The target was the ribonuclease VapC from Hyphomicrobiales, a member of a family of bacterial toxins that cleave RNA. The binding site was mostly helical, with hydrophobic side chains lying among acidic ones and a pair of arginines.

Target sequence: MIALDTSAIVAIAMEEAEGDLFEEIVVARSAIVAPPTLLEARMVLTARVPDFAPRFLDNLVGWPSVTVVPFTLDMYRAASDAFLRFGKGRGHRAQLNFGDCLAYAVARTHAAPLLFKGDDFVHTDIEPAHETRA

The binder was a nanobody (VHH) of 121 residues, which began as: DVQLVESGGGLVQAGGSLRLSCAASGFTFSSSFMYWGRQAPGKGREWVSDIFRYGILKYYASSVKGRFTISRDNAKNTLYLQMNNLKPEDTALYYCVKLAYDSSGEPIFVWGQGTQVTVSS

Co-folded model of the target and the binder:
């Protein structure tokens, strides 16, 4: 079981280079995602492909391998800790933004690796769900 | 260049069946989501069905669900739409569609030339 970051969802939807691998991992390992991350993905996709965004996300939450989990108070506490340790402007290389902290919290509280694109999480203590670039 | 060539349209009586094909070239078909769209006379384009890279994950518009089946053959670079229990309201120009990026990196949907489906009552 893995957790999804917004960057992974967007990579799949927009057919980015990583999207094929990410879709394969989601199908093979099953994934969790909380509504705040779905909302962030919706906002990003709506800016690029407004007519496609809602249809893609309705498809995604219907995938047999995708489970939507509630965003809980325990996740708020984990996100708050992630902000203090890795947040943008906190003097850390990770520079996690608001959405990154929320995805981190879902992964952390479920003891799940996180599926993401880019460098934001590689300098945190979260386990990546895929091989990252060195 | 992305090329999408639809075929298999025709005239059919209500309750009949047709199978549409789309020959695709100019991109890596096996790595792409593929779509069917249609345009009825005097109406805007509408999305009909989606299929993801591996042919497992599929979407259908409510108006065609249970009657149409999307499929793909990645070895042949071909997209299919099996249309059963056709109704007069299914009369439209049917398009194969693919997400692409223009020269500035902006997403666009590329629509093929279309194949006409006419359902008589």
């Amino acid at each position: 079981m893995i957790a999804l970051d917004t960057s992974a969802i967007v990579a799949i939807a927009m057919e980015e280079a990583e999207g094929d691998l990410f879709e394969e991992i989601v199908v093979a390992r099953s994934a969790i995602v909380a509504p705040p991350t779905l909302l962030e993905a919706r906002m990003v996709l709506t800016a690029r492909v407004p007519d496609f965004a809602p249809r893609f996300l309705d498809n995604l939450v219907g995938w047999p391998s995708v489970t939507v989990v509630p965003f809980t108070l325990d996740m708020y506490r984990a996100a708050s800790d992630a902000f203090l340790r890795f947040g943008k402007g906190r003097g850390h290389r990770a520079q996690l933004n608001f959405g990154d902290c929320l995805a981190y919290a879902v992964a952390r509280t479920h003891a799940a690796p996180l599926l993401f694109k880019g460098d934001d999480f590689v300098h945190t203590d979260i386990e990546p769900a895929h091989e990252t670039r060195a | 260049d992305v090329q999408l060539v639809e075929s298999g349209g025709g005239l059919v009586q209500a309750g009949g069946s047709l199978r549409l094909s789309c020959a695709a070239s100019g991109f890596t078909f096996s790595s792409s989501f593929m779509y069917w769209g249609r345009q009825a006379p005097g109406k805007g384009r509408e999305w009909v069905s989606d299929i993801f890279r591996y042919g497992i994950l599929k979407y259908y518009a409510s108006s065609v669900k249970g009657r149409f089946t999307i499929s793909r053959d990645n070895a042949k670079n071909t997209l299919y739409l099996q249309m059963n229990n056709l109704k007069p309201e299914d009369t439209a120009l049917y398009y194969c569609v693919k997400l692409a990026y223009d020269s500035s990196g902006e997403p666009i949907f590329v629509w093929g030339q279309g194949t006409q489906v006419t359902v008589s009552s």

All structures and binding effects here were predicted rather than measured, and may be mistaken. Numbering ran sequentially along each chain, not by an antibody scheme. Each variant was made from the best design so far, called the reference, and compared with it.

## Variant 1: Phe33Asn + Leu57His + Pro107Ala

One swap fell in each binding loop. Phe33 in CDR1 had touched target Ile12 and Glu15, Leu57 in CDR2 target Trp63, and Pro107 in CDR3 target Met14, Arg48 and Val49. On this prediction, the swaps would make binding stronger, and the variant became the reference.

Asn33 kept a backbone hydrogen bond to target Glu15, His57 added a hydrogen bond to target Glu23, and Ala107 only grazed the surface. This comparison alone could not assign the credit.

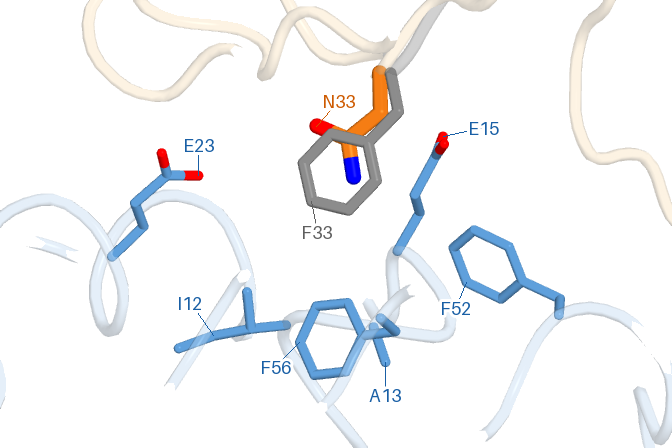
Phe33Asn is shown near target Ile12 and Glu15, with the old side chain gray, the new one orange and target residues blue. Dashes in these pictures mark polar contacts in a single prediction; the text follows the consensus of the predictions, so the two can differ.

## Variant 2: Arg53Tyr + Tyr54Asn + His57Met

In CDR2, Arg53 had formed salt bridges with target Asp20 and Glu23, Tyr54 had rested on target Glu23 and Glu24, and His57 had met target Glu23 and Trp63. The swaps lowered predicted affinity sharply.

The binder could not be placed reliably, so its new contacts were unknown. Removing a positive charge from an acidic patch was one plausible cost.

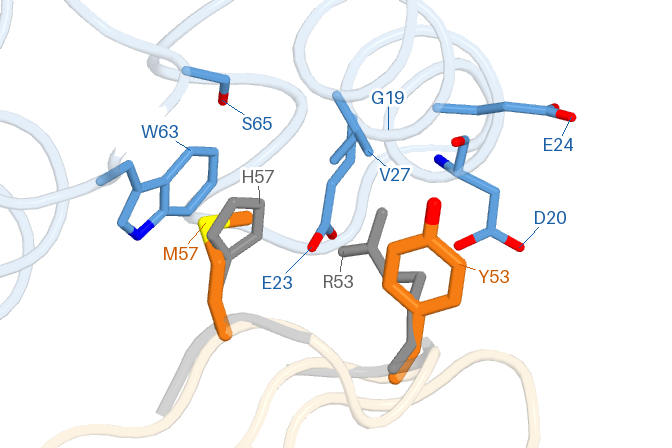
Arg53Tyr and His57Met are overlaid on the reference pose beside target Asp20, Glu23 and Trp63.

## Variant 3: Ser31Ala + His57Arg + Tyr59His

Ser31 in CDR1 had hydrogen-bonded to target Asp20, and His57 to target Glu23, while Tyr59 in CDR2 had lain against target Arg55 and Asn59. Once these swaps were introduced, the nanobody became a much weaker binder in the model.

No dependable pose emerged. Alanine could not have kept serine's side-chain hydrogen bond, but any of the swaps might have been responsible.

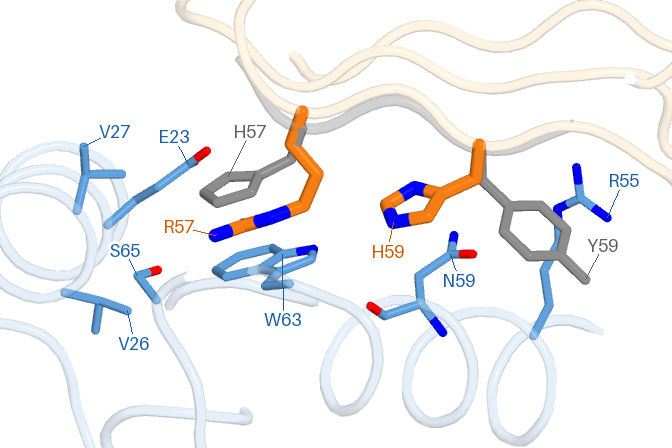
His57Arg and Tyr59His are overlaid on the reference pose near target Glu23, Arg55, Asn59 and Trp63.

## Variant 4: Phe52Val + His57Tyr + Phe109Glu

The binder's Phe52 in CDR2 had touched target Glu23, Phe56 and Trp63, sharing Glu23 and Trp63 with binder His57. Phe109 in CDR3 had covered the target's Val49 and Phe52. By the calculation, these swaps would make binding far weaker.

The resulting geometry was uncertain. Shrinking one hydrophobic side chain and replacing another with a charge probably suited these nonpolar surfaces poorly.

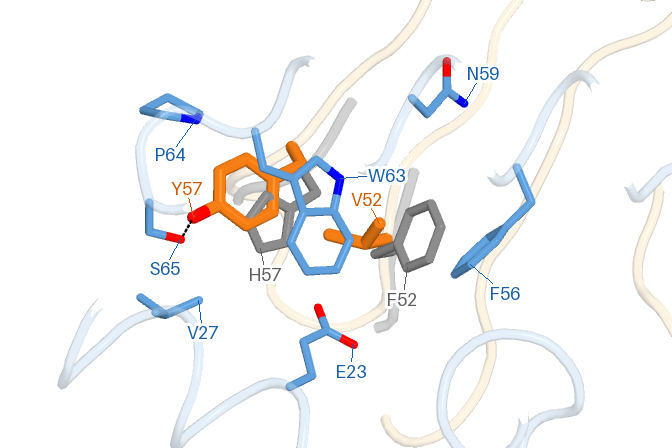
His57Tyr and Phe52Val appear with target Glu23, Phe56 and Trp63.

## Variant 5: Tyr54Phe

Tyr54 in CDR2 had hydrogen-bonded to the backbone of target Asp20 and leaned on target Glu23 and Glu24. Removing its hydroxyl raised computed affinity, and Phe54 was carried forward.

The ring now lay against all three acidic residues, and binder His57 gained a hydrogen bond to target Ser65. The hydroxyl's bond may not have repaid the cost of taking it out of water.

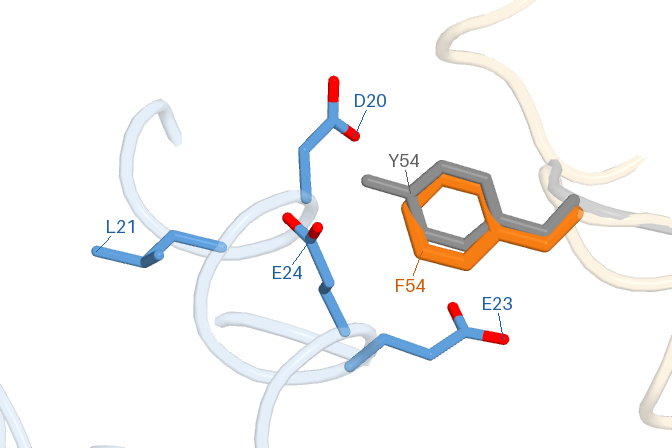
Tyr54Phe is shown against target Asp20, Glu23 and Glu24.

## Variant 6: Asn33Phe

Asn33 in CDR1 had touched target Glu15 and made a backbone hydrogen bond to it. With phenylalanine restored, the nanobody became a weaker predicted binder, so Asn33 stayed.

Phe33 kept that bond and reached target Ile12, Ala13 and Phe56, but the binder's Phe52 lost its own contact with Ile12. The two rings may have competed for one hydrophobic patch.

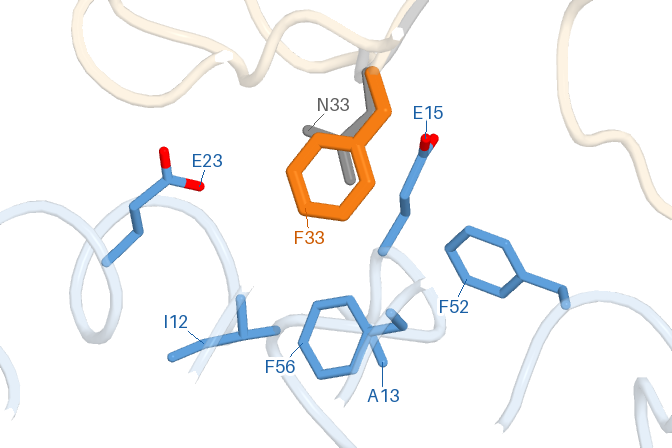
Asn33Phe appears beside target Ile12, Ala13, Glu15 and Phe56.

## Variant 7: His57Leu

His57 in CDR2 had hydrogen-bonded to target Glu23 and Ser65 and rested on target Trp63. On this prediction, leucine would make binding weaker.

Leu57 touched target Glu23, Val27 and Trp63 but formed neither bond. The loss could have reflected either histidine's polarity or its flat ring, since leucine lacked both.

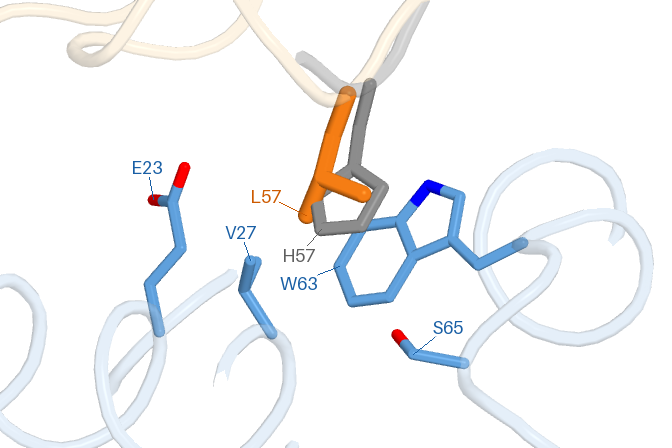
His57Leu is shown with target Glu23, Val27, Trp63 and Ser65.

## Variant 8: Arg53Ala + Phe54Arg + His57Asn

All three CDR2 residues had touched target Glu23, with Arg53 forming salt bridges to it and to target Asp20. Together the swaps lowered expected affinity.

Ala53 made little contact, Arg54 paired with target Asp20 and Glu24, and Asn57 kept a hydrogen bond to target Glu23. Moving the charge along the loop apparently did not make up for losing the original arginine and two rings.

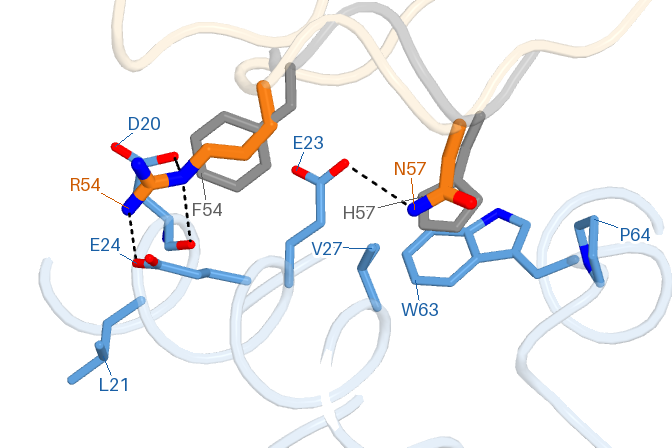
His57Asn and Phe54Arg appear near target Asp20, Glu23, Glu24 and Trp63.

## Variant 9: Ala107Pro

Ala107 in CDR3 had only brushed target Met14, Arg48 and Val49. Once proline was introduced, the modelled binder was neither tighter nor weaker to any clear degree, and the reference kept alanine.

Pro107 sat more closely against those residues, and binder Gly105 gained a backbone hydrogen bond to target Arg48, while binder His57 lost its bond to target Ser65. These changes may have cancelled, or simply mattered little.

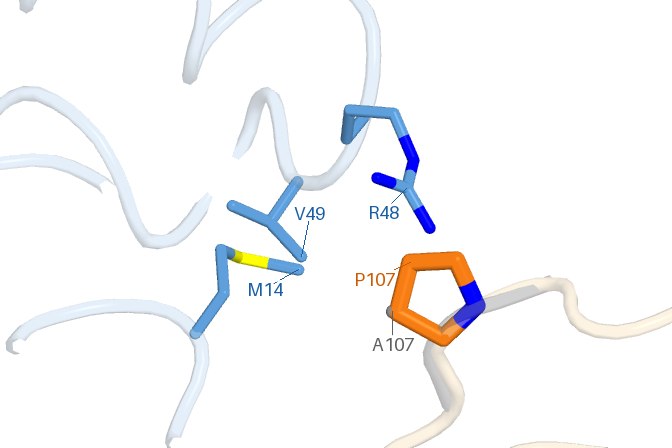
Ala107Pro is shown beside target Met14, Arg48 and Val49.

## Variant 10: Phe52Gly + Arg53Ser + His57Asn

Binder Phe52 had covered target Ile12, Glu23, Phe56 and Trp63, while Arg53 had supplied its salt bridges and His57 its hydrogen bonds. These CDR2 swaps would make binding far weaker, according to the prediction.

Gly52 scarcely reached the target, Ser53 offered only a hydrogen bond to target Asp20, and Asn57 bonded to target Glu23 but not Ser65. An unfilled hydrophobic patch and lost charge pairing probably both contributed.

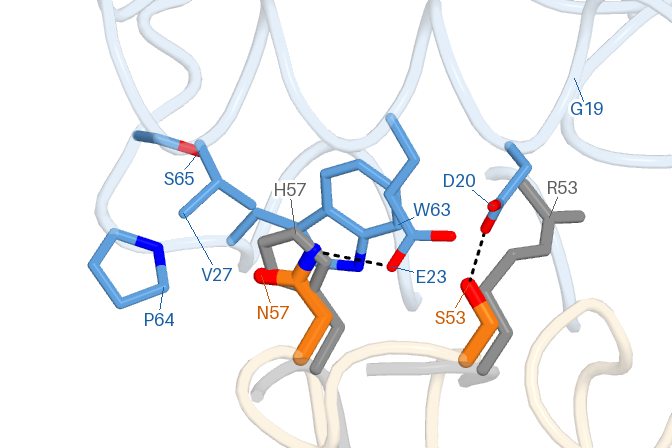
His57Asn and Arg53Ser appear with target Asp20, Glu23 and Trp63.

## Variant 11: Asn33Phe + Phe52Gly + Tyr59Phe

On the binder, Asn33 had met target Glu15, Phe52 target Ile12, Glu23, Phe56 and Trp63, and Tyr59 target Arg55 and Asn59. The combination raised predicted affinity and became the reference.

Phe33 took over the very residues that binder Phe52 had covered. Binder Ser32 gained a hydrogen bond to target Glu15, and Phe59 stayed against target Asn59. Glycine probably made room for the ring arriving from CDR1, which would explain why Asn33Phe alone had fared differently. The share due to Tyr59Phe was not isolated.

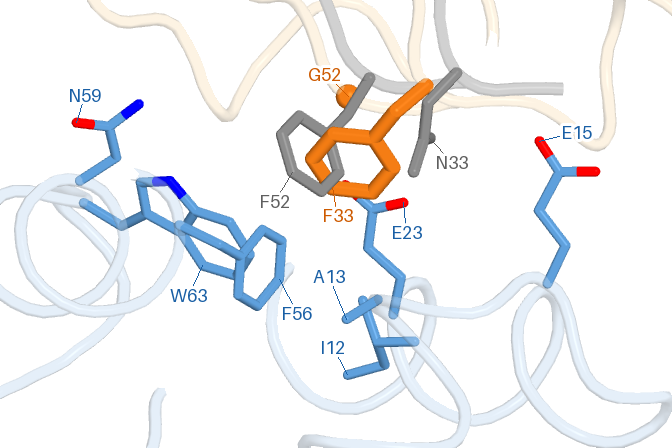
Asn33Phe and Phe52Gly are shown near target Ile12, Glu23, Phe56 and Trp63.

## Variant 12: Ser31Asp

Ser31 in CDR1 had hydrogen-bonded to target Asp20. With aspartate in its place, the nanobody became a weaker binder in the calculation.

Asp31 brought a negative charge close to target Asp20, and binder Arg53 lost its salt bridge to that residue. Repulsion between the carboxylates was the likely cause.

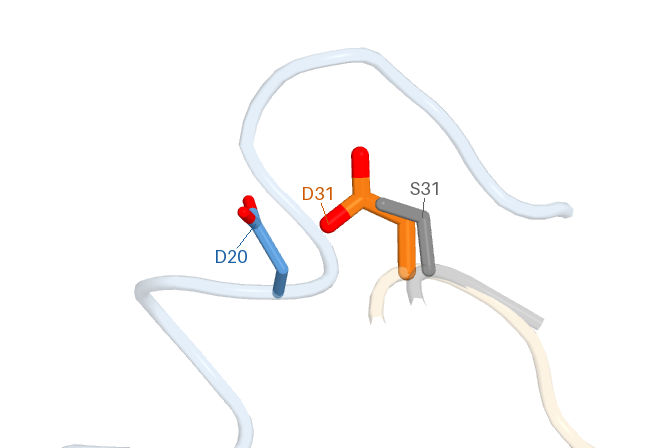
Ser31Asp appears next to target Asp20.

## Variant 13: Ile56Leu + His57Leu + Phe59Leu

Along CDR2, Ile56 had touched target Val27, His57 target Glu23, Val26, Val27, Trp63 and Ser65, and Phe59 target Asn59. On this prediction, the three leucines would make binding much weaker.

Leu56 nearly lost contact, Leu57 gave up the hydrogen bonds and target Val26, and Leu59 still met target Asn59. Hydrophobicity without a matching shape seemed insufficient, although no single swap could be blamed for the whole drop.

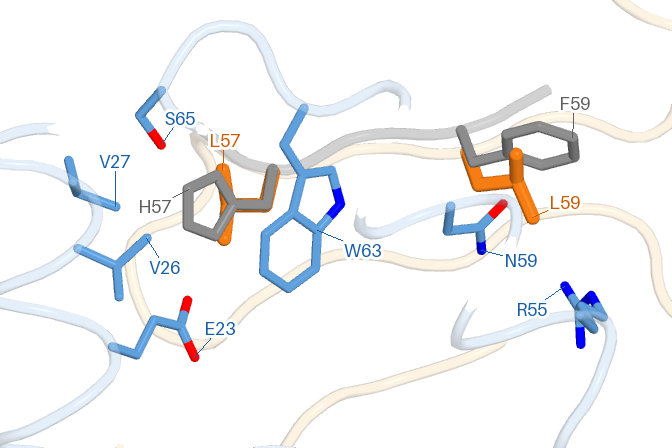
His57Leu and Phe59Leu are shown with target Glu23, Val27, Asn59 and Trp63.

## Variant 14: Tyr101Val

Tyr101 in CDR3 had lain against target Met14 and hydrogen-bonded to its backbone. Valine lowered modelled affinity.

Val101 still touched the methionine but made no hydrogen bond, suggesting that tyrosine's reach, its hydroxyl or both were useful.

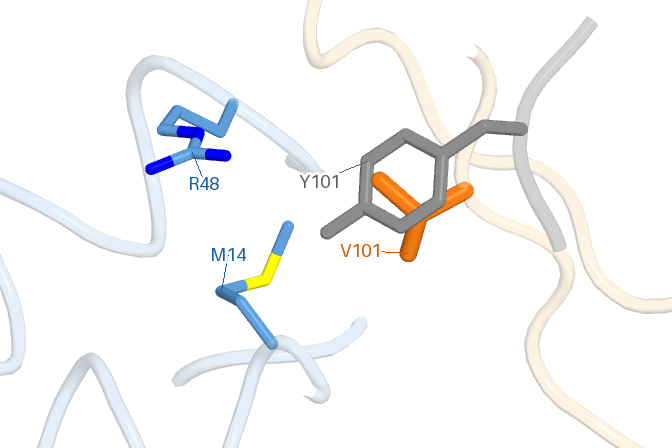
Tyr101Val appears beside target Met14 and Arg48.

## Variant 15: Asp50Gly + Arg53Tyr + Phe59His

In CDR2, Asp50 had formed a salt bridge with target Arg55 and, like Phe59, contacted target Asn59. Binder Arg53 had paired with target Asp20 and Glu23. Once the swaps were made, the nanobody became a far weaker predicted binder.

Its position on the target was too uncertain to read contacts from. Losing charged partners for both acidic and basic target residues was a plausible explanation.

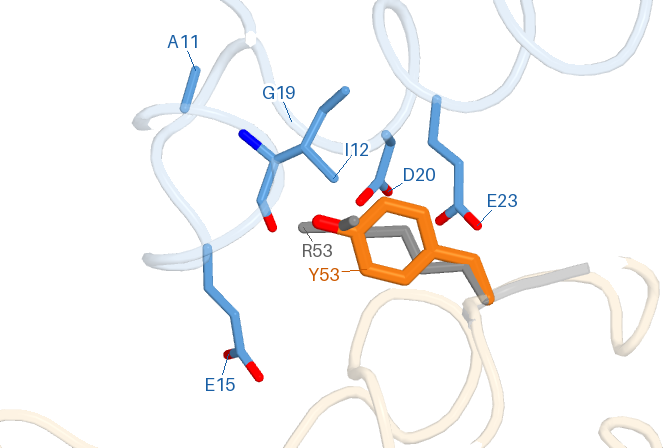
Arg53Tyr is overlaid on the reference pose near target Ile12, Asp20 and Glu23.

## Variant 16: His57Phe

Binder His57 had hydrogen-bonded to target Glu23 and Ser65 while resting on target Val26, Val27 and Trp63. By this prediction, phenylalanine would leave binding about the same, and histidine was retained.

Phe57 lost both bonds but kept the packing and added target Pro64. Set beside the leucine result, this suggested that a flat ring mattered more here than hydrogen bonding.

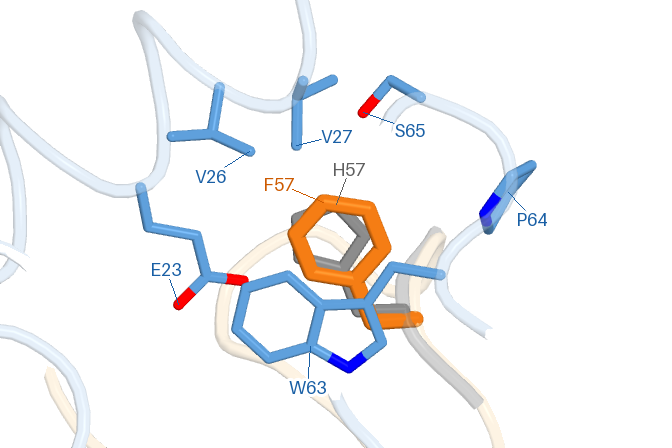
His57Phe is shown among target Glu23, Val26, Val27, Trp63 and Pro64.

## What the predictions favored

Variant 11 was the best design, with predicted binding far stronger than at the start. It differed from the starting sequence by Phe52Gly + Tyr54Phe + Leu57His + Tyr59Phe + Pro107Ala, position 33 having returned to phenylalanine.

Final sequence: DVQLVESGGGLVQAGGSLRLSCAASGFTFSSSFMYWGRQAPGKGREWVSDIGRFGIHKFYASSVKGRFTISRDNAKNTLYLQMNNLKPEDTALYYCVKLAYDSSGEAIFVWGQGTQVTVSS

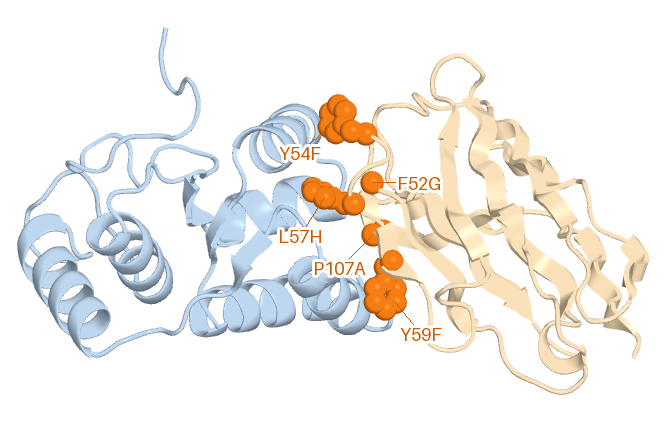
The whole final complex is shown with the target pale blue, the binder pale orange and the side chains that differ from the start as orange spheres.

The predictions favored a single phenylalanine on the patch formed by target Ile12, Phe56 and Trp63, best supplied by binder Phe33 with Gly52 leaving room. They preferred histidine or phenylalanine to leucine at binder position 57, phenylalanine to tyrosine at 54, and tyrosine to valine at 101. Position 107 accepted alanine or proline.

The best design also matched the target's polar groups, with binder Arg53 facing target Asp20 and Glu23, binder Ser31 bonding to Asp20, and binder Asp50 facing target Arg55, although Arg53 and Asp50 were only ever changed alongside other residues. The predictions argued against removing those charges, placing an acid beside target Asp20, and either crowding the hydrophobic patch or leaving it empty.